The starting design is an antibody Fv modelled against a tail assembly chaperone from Actinomadura. It sits across several of the target's helices and an acidic loop, with the heavy chain (HC) mostly on the helices and the light chain (LC) reaching over the loop. All structures and binding outcomes here are computed, and none has been tested by experiment.

The target sequence is: MATLSFADLKAKAEQAEKEMGLSFIAKDGKELLLRPLLHLSKTELKNALAHVSVIENDDNDFETRLEAVDQMLVVAADRKDAMRKSLADLPTDARMEIFKAWMEAAQGPEASDSTS

The starting Fv is: VH: EVQLQQSGPELVQPGASVKISCKTSGYLGILSSTHWVKQSHGKSLEWIGGIKTDDDKTSYKQSFKDKATLTVDKSSSTAYMELNSLTSEDSAVYYCATWLYDYWGQGTLVTVSA VL: DILLTQSPAILSVSPGERVSFSCRASQSVKDKLHWFQQRINGSPRLLIEYATYRNSGIPSRFSGSGSGTDFTLTINSVESEDIADYYCQQRYEKTTTFGSGTKLEIK

Modelled complex:
Amino acid sequence: MATLSFADLKAKAEQAEKEMGLSFIAKDGKELLLRPLLHLSKTELKNALAHVSVIENDDNDFETRLEAVDQMLVVAADRKDAMRKSLADLPTDARMEIFKAWMEAAQGPEASDSTS
Amino acid sequence: EVQLQQSGPELVQPGASVKISCKTSGYLGILSSTHWVKQSHGKSLEWIGGIKTDDDKTSYKQSFKDKATLTVDKSSSTAYMELNSLTSEDSAVYYCATWLYDYWGQGTLVTVSA
Amino acid sequence: DILLTQSPAILSVSPGERVSFSCRASQSVKDKLHWFQQRINGSPRLLIEYATYRNSGIPSRFSGSGSGTDFTLTINSVESEDIADYYCQQRYEKTTTFGSGTKLEIK
Repeated sequence: MATLSFADLKAKAEQAEKEMGLSFIAKDGKELLLRPLLHLSKTELKNALAHVSVIENDDNDFETRLEAVDQMLVVAADRKDAMRKSLADLPTDARMEIFKAWMEAAQGPEASDSTS
Repeated sequence: EVQLQQSGPELVQPGASVKISCKTSGYLGILSSTHWVKQSHGKSLEWIGGIKTDDDKTSYKQSFKDKATLTVDKSSSTAYMELNSLTSEDSAVYYCATWLYDYWGQGTLVTVSA
Repeated sequence: DILLTQSPAILSVSPGERVSFSCRASQSVKDKLHWFQQRINGSPRLLIEYATYRNSGIPSRFSGSGSGTDFTLTINSVESEDIADYYCQQRYEKTTTFGSGTKLEIK
């Protein structure tokens, strides 16, 4: 008979978040984790996907796209206020750099194929 | 450097069909749209269409609506483009690109023999 | 469809020179104009988004300007690795289009 444990599943999910998320040292000097999109709660994922739609919509101007990027980063952060404060003090290119790094960090085992 | 992986070159006869694959990884393969672009030898880039991975919605340039069919296999993070009724005018390199055109495949050469 | 006309077709310059690429749209595309580099046998590489914003990892010698119908890509000091074709793209209409291209040659 197979037995599943909530505690074991939760610990496995938390380890996967750390391996596939992006660690960011916030403005306050302390670490936060930008979690992978597929590890977000159902509500958080729905909000993030709405922001993906804004980013992909070519009717939107750059500033609207950039605000959606910021909101995705805040949704993903495990310390949301620290993320907001950090983004507020960063210029456009730095905010986009965090976003691109977060998207690239969430790559699974298939990203290693480019090295083998 | 992230690069989308496309299927290899195709040499086909007029009237045949070809199906080109484009494999993405990570987020890009789950959430992003895939765009397809044609480049004939010595010519500019021409957008064919795009497909959204999450809901399979497609859009096509009008001139390609009867030529190209875009699909995606979510389980393998692979987008496909099928070109039908091939003629010599379809000989080109075909690229896939991600949602913001910031990552591209290496290109797939399709040659339609006379 | 929105026609993008790039001029000249060929630019031939010496290393270290400043060079500018022109892209003109047949109607306003606001700021929804993007620039790409394509080296021989290579895939397109996104350089500039929304007329003026450099893509991540693009050297600061590349810059973009313009809005509406007239757009310029500038390399302020050309390097030998910049030998490539350069294309503009509009994403103002649902059907995106690319310009005719400008080839950069280094003397």

Numbering runs sequentially along each chain, not by an antibody scheme, and residues without an HC or LC label belong to the target. HC W99 in CDR-H3 lies against V52, I55, E56 and F99, while CDR-H1 covers the area around L37. LC K32 meets the backbone of the loop at D58, D59 and N60, and CDR-L2 rests on F62 and R65.

The first variant is HC K52→Y, in CDR-H2, where the lysine forms a salt bridge with E56. For this variant, the predicted strength of binding shrinks sharply, and the starting design stays. No reliable pose emerges. Losing the charge pair may be responsible, as may the bulk of the ring.

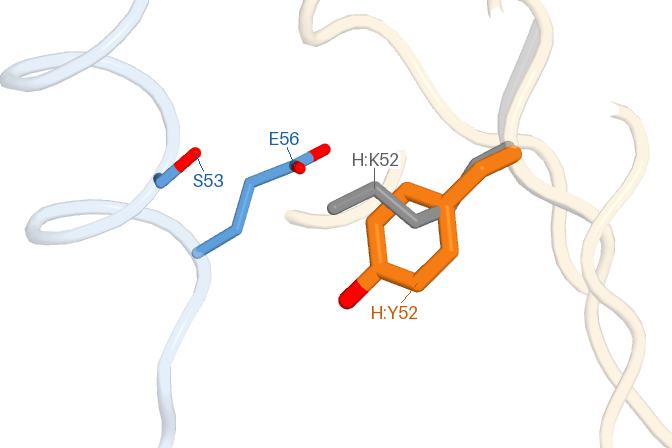
HC K52→Y near S53 and E56, overlaid on the earlier pose, with the old side chain gray, the new one orange and target residues blue. These views use one predicted model apiece and draw its polar contacts as dashes; the text goes by what most predictions agree on, which may be fewer bonds.

HC S32→Y replaces a CDR-H1 serine that only grazes E56. The short version: likely worse binding, so the swap is dropped. The tyrosine does reach V52 and M103, and these added contacts do not explain the decline. A large ring may be awkward to fit so near the surface that HC W99 occupies.

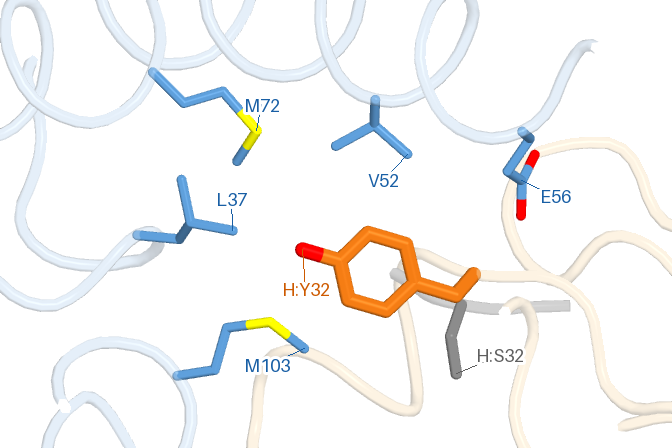
HC S32→Y with L37, V52, E56, M72 and M103.

The next variant pairs HC G26→R with LC E49→Q. The glycine brushes A106 and Q107, and the glutamate, a framework residue, forms a salt bridge with R65. With both in place, predicted binding falls steeply, and neither is kept. The model finds no convincing pose. Arginine could restrict a loop that relies on glycine's flexibility, and glutamine cannot balance the charge of R65, but the two effects cannot be separated.

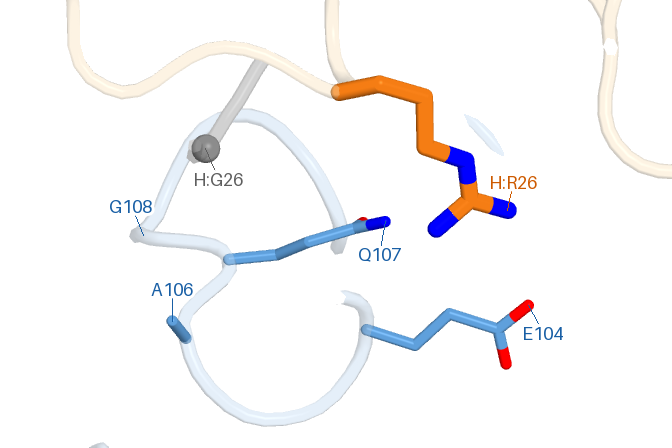
HC G26→R, overlaid on the earlier pose, near E104, A106, Q107 and G108.

LC Y50→K changes the CDR-L2 tyrosine that lies against F62 and R65. Think of it as a large downgrade to predicted binding, leaving the starting design ahead. The variant cannot be placed with confidence. An aromatic ring offers a flat face to both phenylalanine and arginine, and a flexible, charged chain is probably a poor substitute.

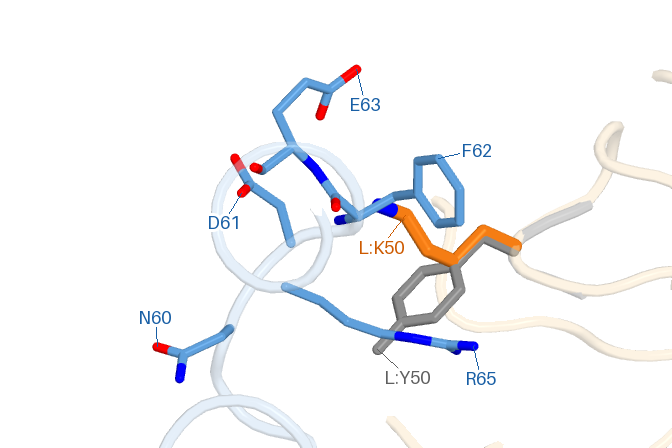
LC Y50→K, overlaid on the earlier pose, beside target residues N60 to R65.

LC Y53→H and LC Y92→S come together. The first tyrosine rests on F62 and T92, while the second, in CDR-L3, has no consistent target contact. Should the binder carry both, its affinity for the target is expected to rise, and this variant becomes the best design so far. LC H53 keeps F62 but leaves T92, and LC S92 just reaches D58. Elsewhere, HC L28 settles on L37, LC K32 leans on D59, and HC E1 gains a backbone hydrogen bond to S114. Smaller side chains may let the Fv seat more comfortably, though neither swap can take the credit alone.

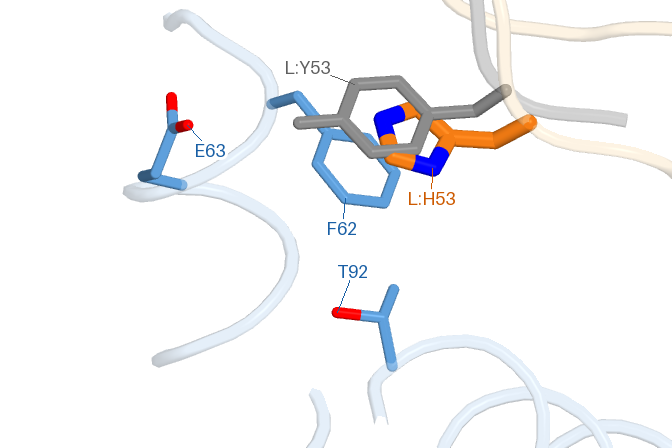
LC Y53→H with F62, E63 and T92.

On this new background, HC Y27→L is combined with LC E93→Q. The tyrosine now touches L37 and L38, and the glutamate makes a backbone hydrogen bond to D59, close to that residue's own negative charge. The pair renders the binder neither more nor less potent in predicted binding, and is not adopted. Leucine contacts L37 and A106, and glutamine keeps the hydrogen bond without the like charge. Any relief may be offset elsewhere, since LC K32 loses its bond to the D58 backbone.

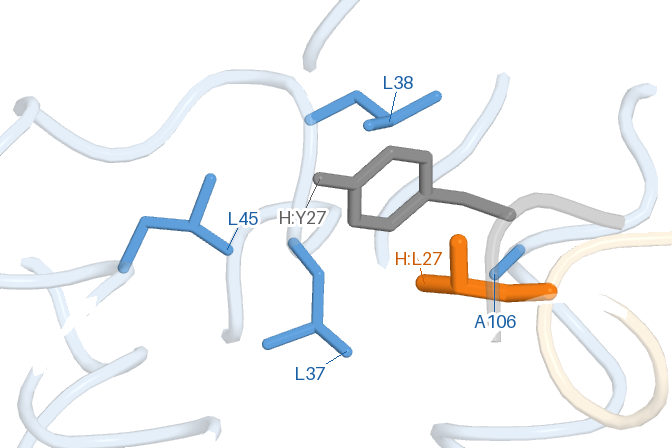
HC Y27→L with L37, L38, L45 and A106.

LC S56→K lengthens a CDR-L2 residue that sits against K100. For this variant, the predicted strength of binding persists, and the serine stays. The lysine still touches K100 and adds a salt bridge with E104, while LC E49 pairs with K100. Salt bridges near solvent often barely repay the cost of displacing water, which may be the case here.

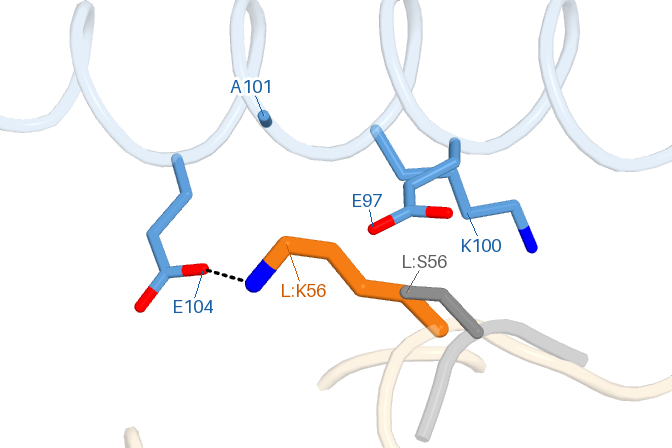
LC S56→K with E97, K100, A101 and E104.

LC Y50→E puts an acid in place of the ring on F62 and R65. The short version: likely much worse binding, and the swap is discarded. The glutamate touches F62 and forms a salt bridge with R65, but LC K32 now lies near that arginine's like charge, HC L28 leaves L37, and HC W99 leaves M103. Since lysine also fares badly, the missing ring is a likelier cause than the sign of the charge.

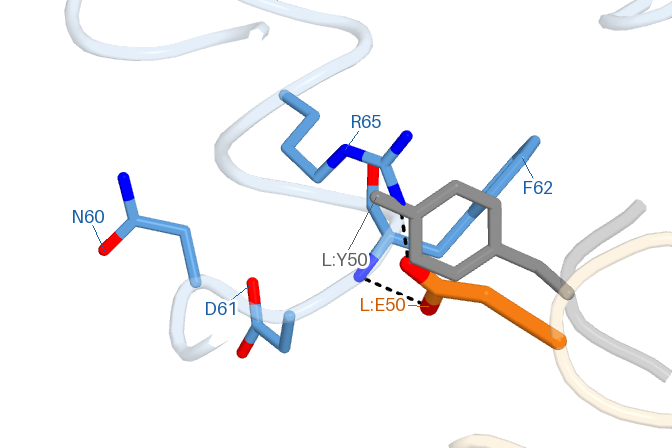
LC Y50→E with N60, D61, F62 and R65.

HC L31→F and HC W99→H alter two hydrophobic contacts. The leucine touches L37 and L49, and the tryptophan spans V52, I55, E56, F99 and M103. With these swaps in place, predicted binding stays about level, and the best design so far is unchanged. The pose shifts, however. Phenylalanine keeps the leucine's partners, while histidine gives up the hydrophobic patch and hydrogen bonds to D58 and the E56 backbone. HC S33 lets go of E56, and LC E93 gains contacts with N57 and D58. One set of interactions appears to be traded for another of similar worth.

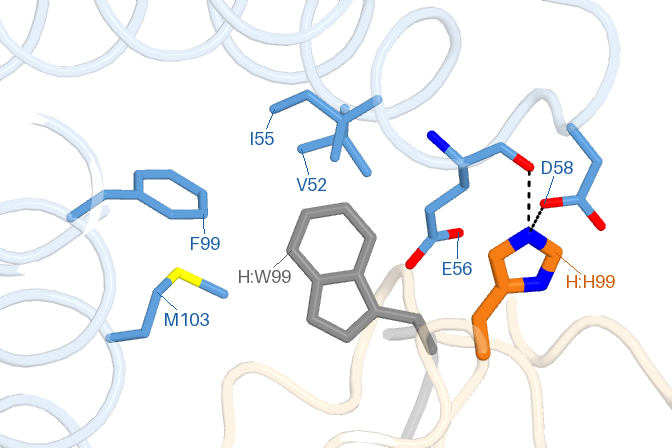
HC W99→H with V52, I55, E56, D58, F99 and M103.

LC Y50→K returns, now alongside the retained LC H53 and LC S92, again replacing the ring on F62 and R65. Think of it as a severe downgrade to modelled binding, with the tyrosine kept. This time there is a pose to examine. The lysine hydrogen bonds to the backbone of D58 and N60 and touches D61, F62 and R65, but brings its positive charge close to the arginine. As with glutamate, the HC L28 contact with L37 and the HC W99 contact with M103 disappear, suggesting that the ring helps seat the whole Fv.

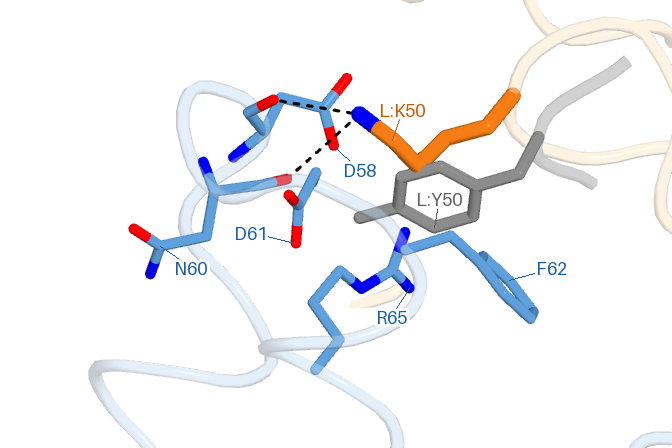
LC Y50→K with D58, N60, D61, F62 and R65.

LC K32→H changes the CDR-L1 lysine that lies on D58 and D59 and hydrogen bonds to their backbone. Should the binder carry it, its predicted affinity will rise, making this the best design so far. Histidine retains the bond to D58 and the packing on D59. LC Y50 extends to D61 and LC E93 to N57, although LC R91 comes near the like charge of R65. The lysine was binding backbone rather than acidic side chains, so a compact hydrogen-bonding ring may do that job while letting its neighbours approach.

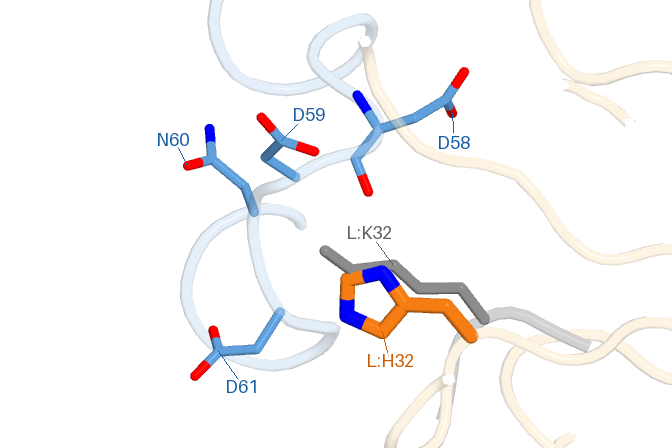
LC K32→H with D58, D59, N60 and D61.

LC E93→H is made on this updated design. The glutamate now touches N57 and D59 and has hydrogen bonds involving backbone at D58 and D59, despite lying near the negative charge of D58. The swap renders the binder less potent in predicted binding and is set aside. Only the backbone bond to D59 survives, and LC Y50 loses D61. Given the earlier neutral variant containing glutamine, side-chain shape and reach may matter more here than charge.

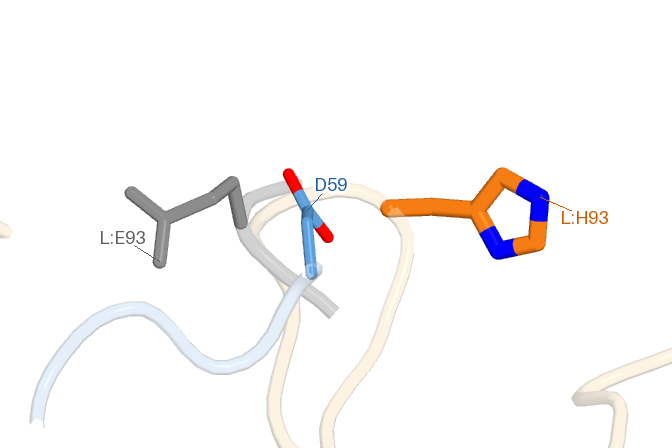
LC E93→H beside D59, with the old binder overlaid on the new pose.

HC K52→R is paired with LC Y50→D. By this stage the lysine makes only glancing contact with E56, while the tyrosine covers D61, F62 and R65. For this variant, the predicted strength of binding shrinks greatly, and both swaps are dropped. No dependable pose is found. Loss of the LC Y50 ring could suffice, judging by its other replacements, so little can be concluded about the arginine.

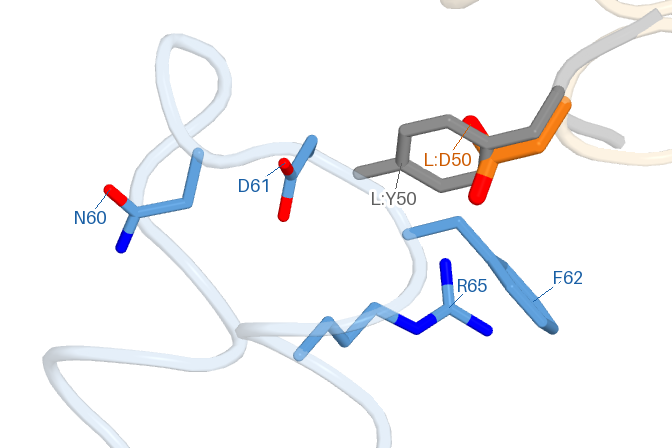
LC Y50→D, overlaid on the earlier pose, near N60, D61, F62 and R65.

HC Y27→L is then tried alone, with the tyrosine now resting on M103. The short version: likely no change in binding, so the tyrosine remains. Leucine contacts L37 and L38 instead, and HC S25 reaches Q107. The partners of this position vary between models, which suggests a loose hydrophobic fit that either side chain can provide.

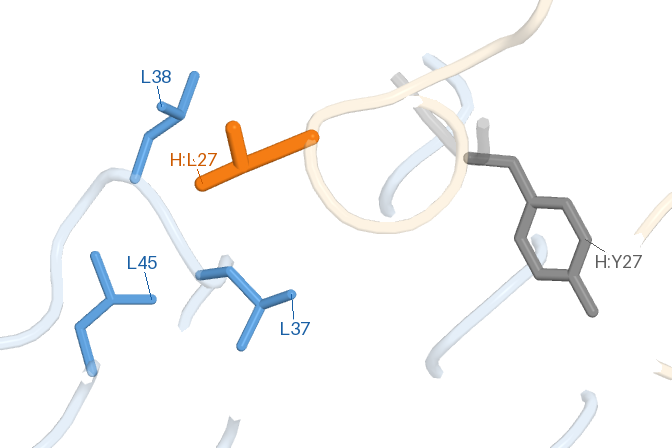
HC Y27→L with L37, L38 and L45, the old binder overlaid on the new pose.

LC R91→I replaces a CDR-L3 arginine that packs against D58 and forms a salt bridge with it, while also sitting near R65. With isoleucine in place, predicted binding falls heavily, and the arginine is retained. The variant has no trustworthy pose. A short, nonpolar side chain would leave D58 without this charged partner, which probably outweighs any relief from repulsion with R65.

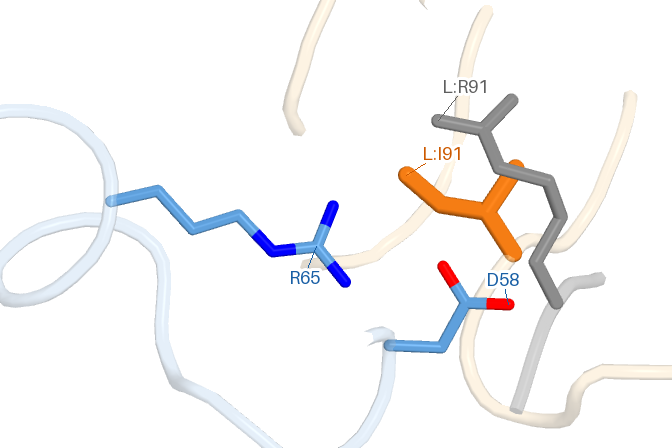
LC R91→I, overlaid on the earlier pose, with D58 and R65.

HC D102→V changes the CDR-H3 aspartate that forms a salt bridge with K100. Think of it as a neutral swap for predicted binding, and one that is not carried forward. Valine hardly reaches K100. HC L100 takes over contacts with I55 and E56 from HC W99, HC L28 meets Q107, and LC Y50 loses R65. The salt bridge may be worth little, or the repacking may compensate for it.

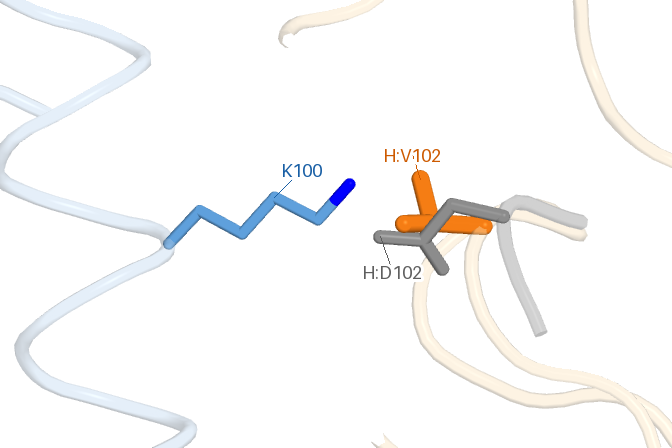
HC D102→V with K100.

The best design overall carries LC K32→H, LC Y53→H and LC Y92→S, with the HC unchanged. Its predicted binding is far better than that of the starting design, although the modelled interface is only moderately confident.

The final Fv is: VH: EVQLQQSGPELVQPGASVKISCKTSGYLGILSSTHWVKQSHGKSLEWIGGIKTDDDKTSYKQSFKDKATLTVDKSSSTAYMELNSLTSEDSAVYYCATWLYDYWGQGTLVTVSA VL: DILLTQSPAILSVSPGERVSFSCRASQSVKDHLHWFQQRINGSPRLLIEYATHRNSGIPSRFSGSGSGTDFTLTINSVESEDIADYYCQQRSEKTTTFGSGTKLEIK

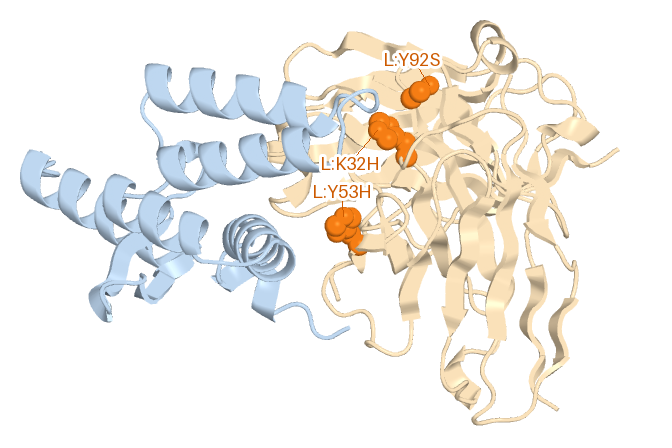
The final complex, with the target pale blue, the binder pale orange and the side chains that differ from the start as orange spheres.

The predictions favor a binder that fits closely around the target's acidic loop and the neighbouring F62 and R65. The clearest preference is for the aromatic ring of LC Y50, with LC R91 supplying a positive partner for D58. Along the loop they favor histidine over lysine at LC 32 and glutamate over histidine at LC 93, while the smaller LC H53 and LC S92 are supported as a pair. LC E49, opposite R65, is prudent to keep, though it is never changed alone. On the helices, HC K52 and HC S33 lie by E56, and HC W99 covers the patch around V52, I55 and F99, although a shifted pose does comparably without the tryptophan. HC 27 accepts tyrosine or leucine, and adding a salt bridge at LC 56 or removing one at HC 102 makes little predicted difference. The swaps to avoid are a charged residue of either sign at LC 50, a nonpolar one such as isoleucine at LC 91, and tyrosine at HC 32 or HC 52.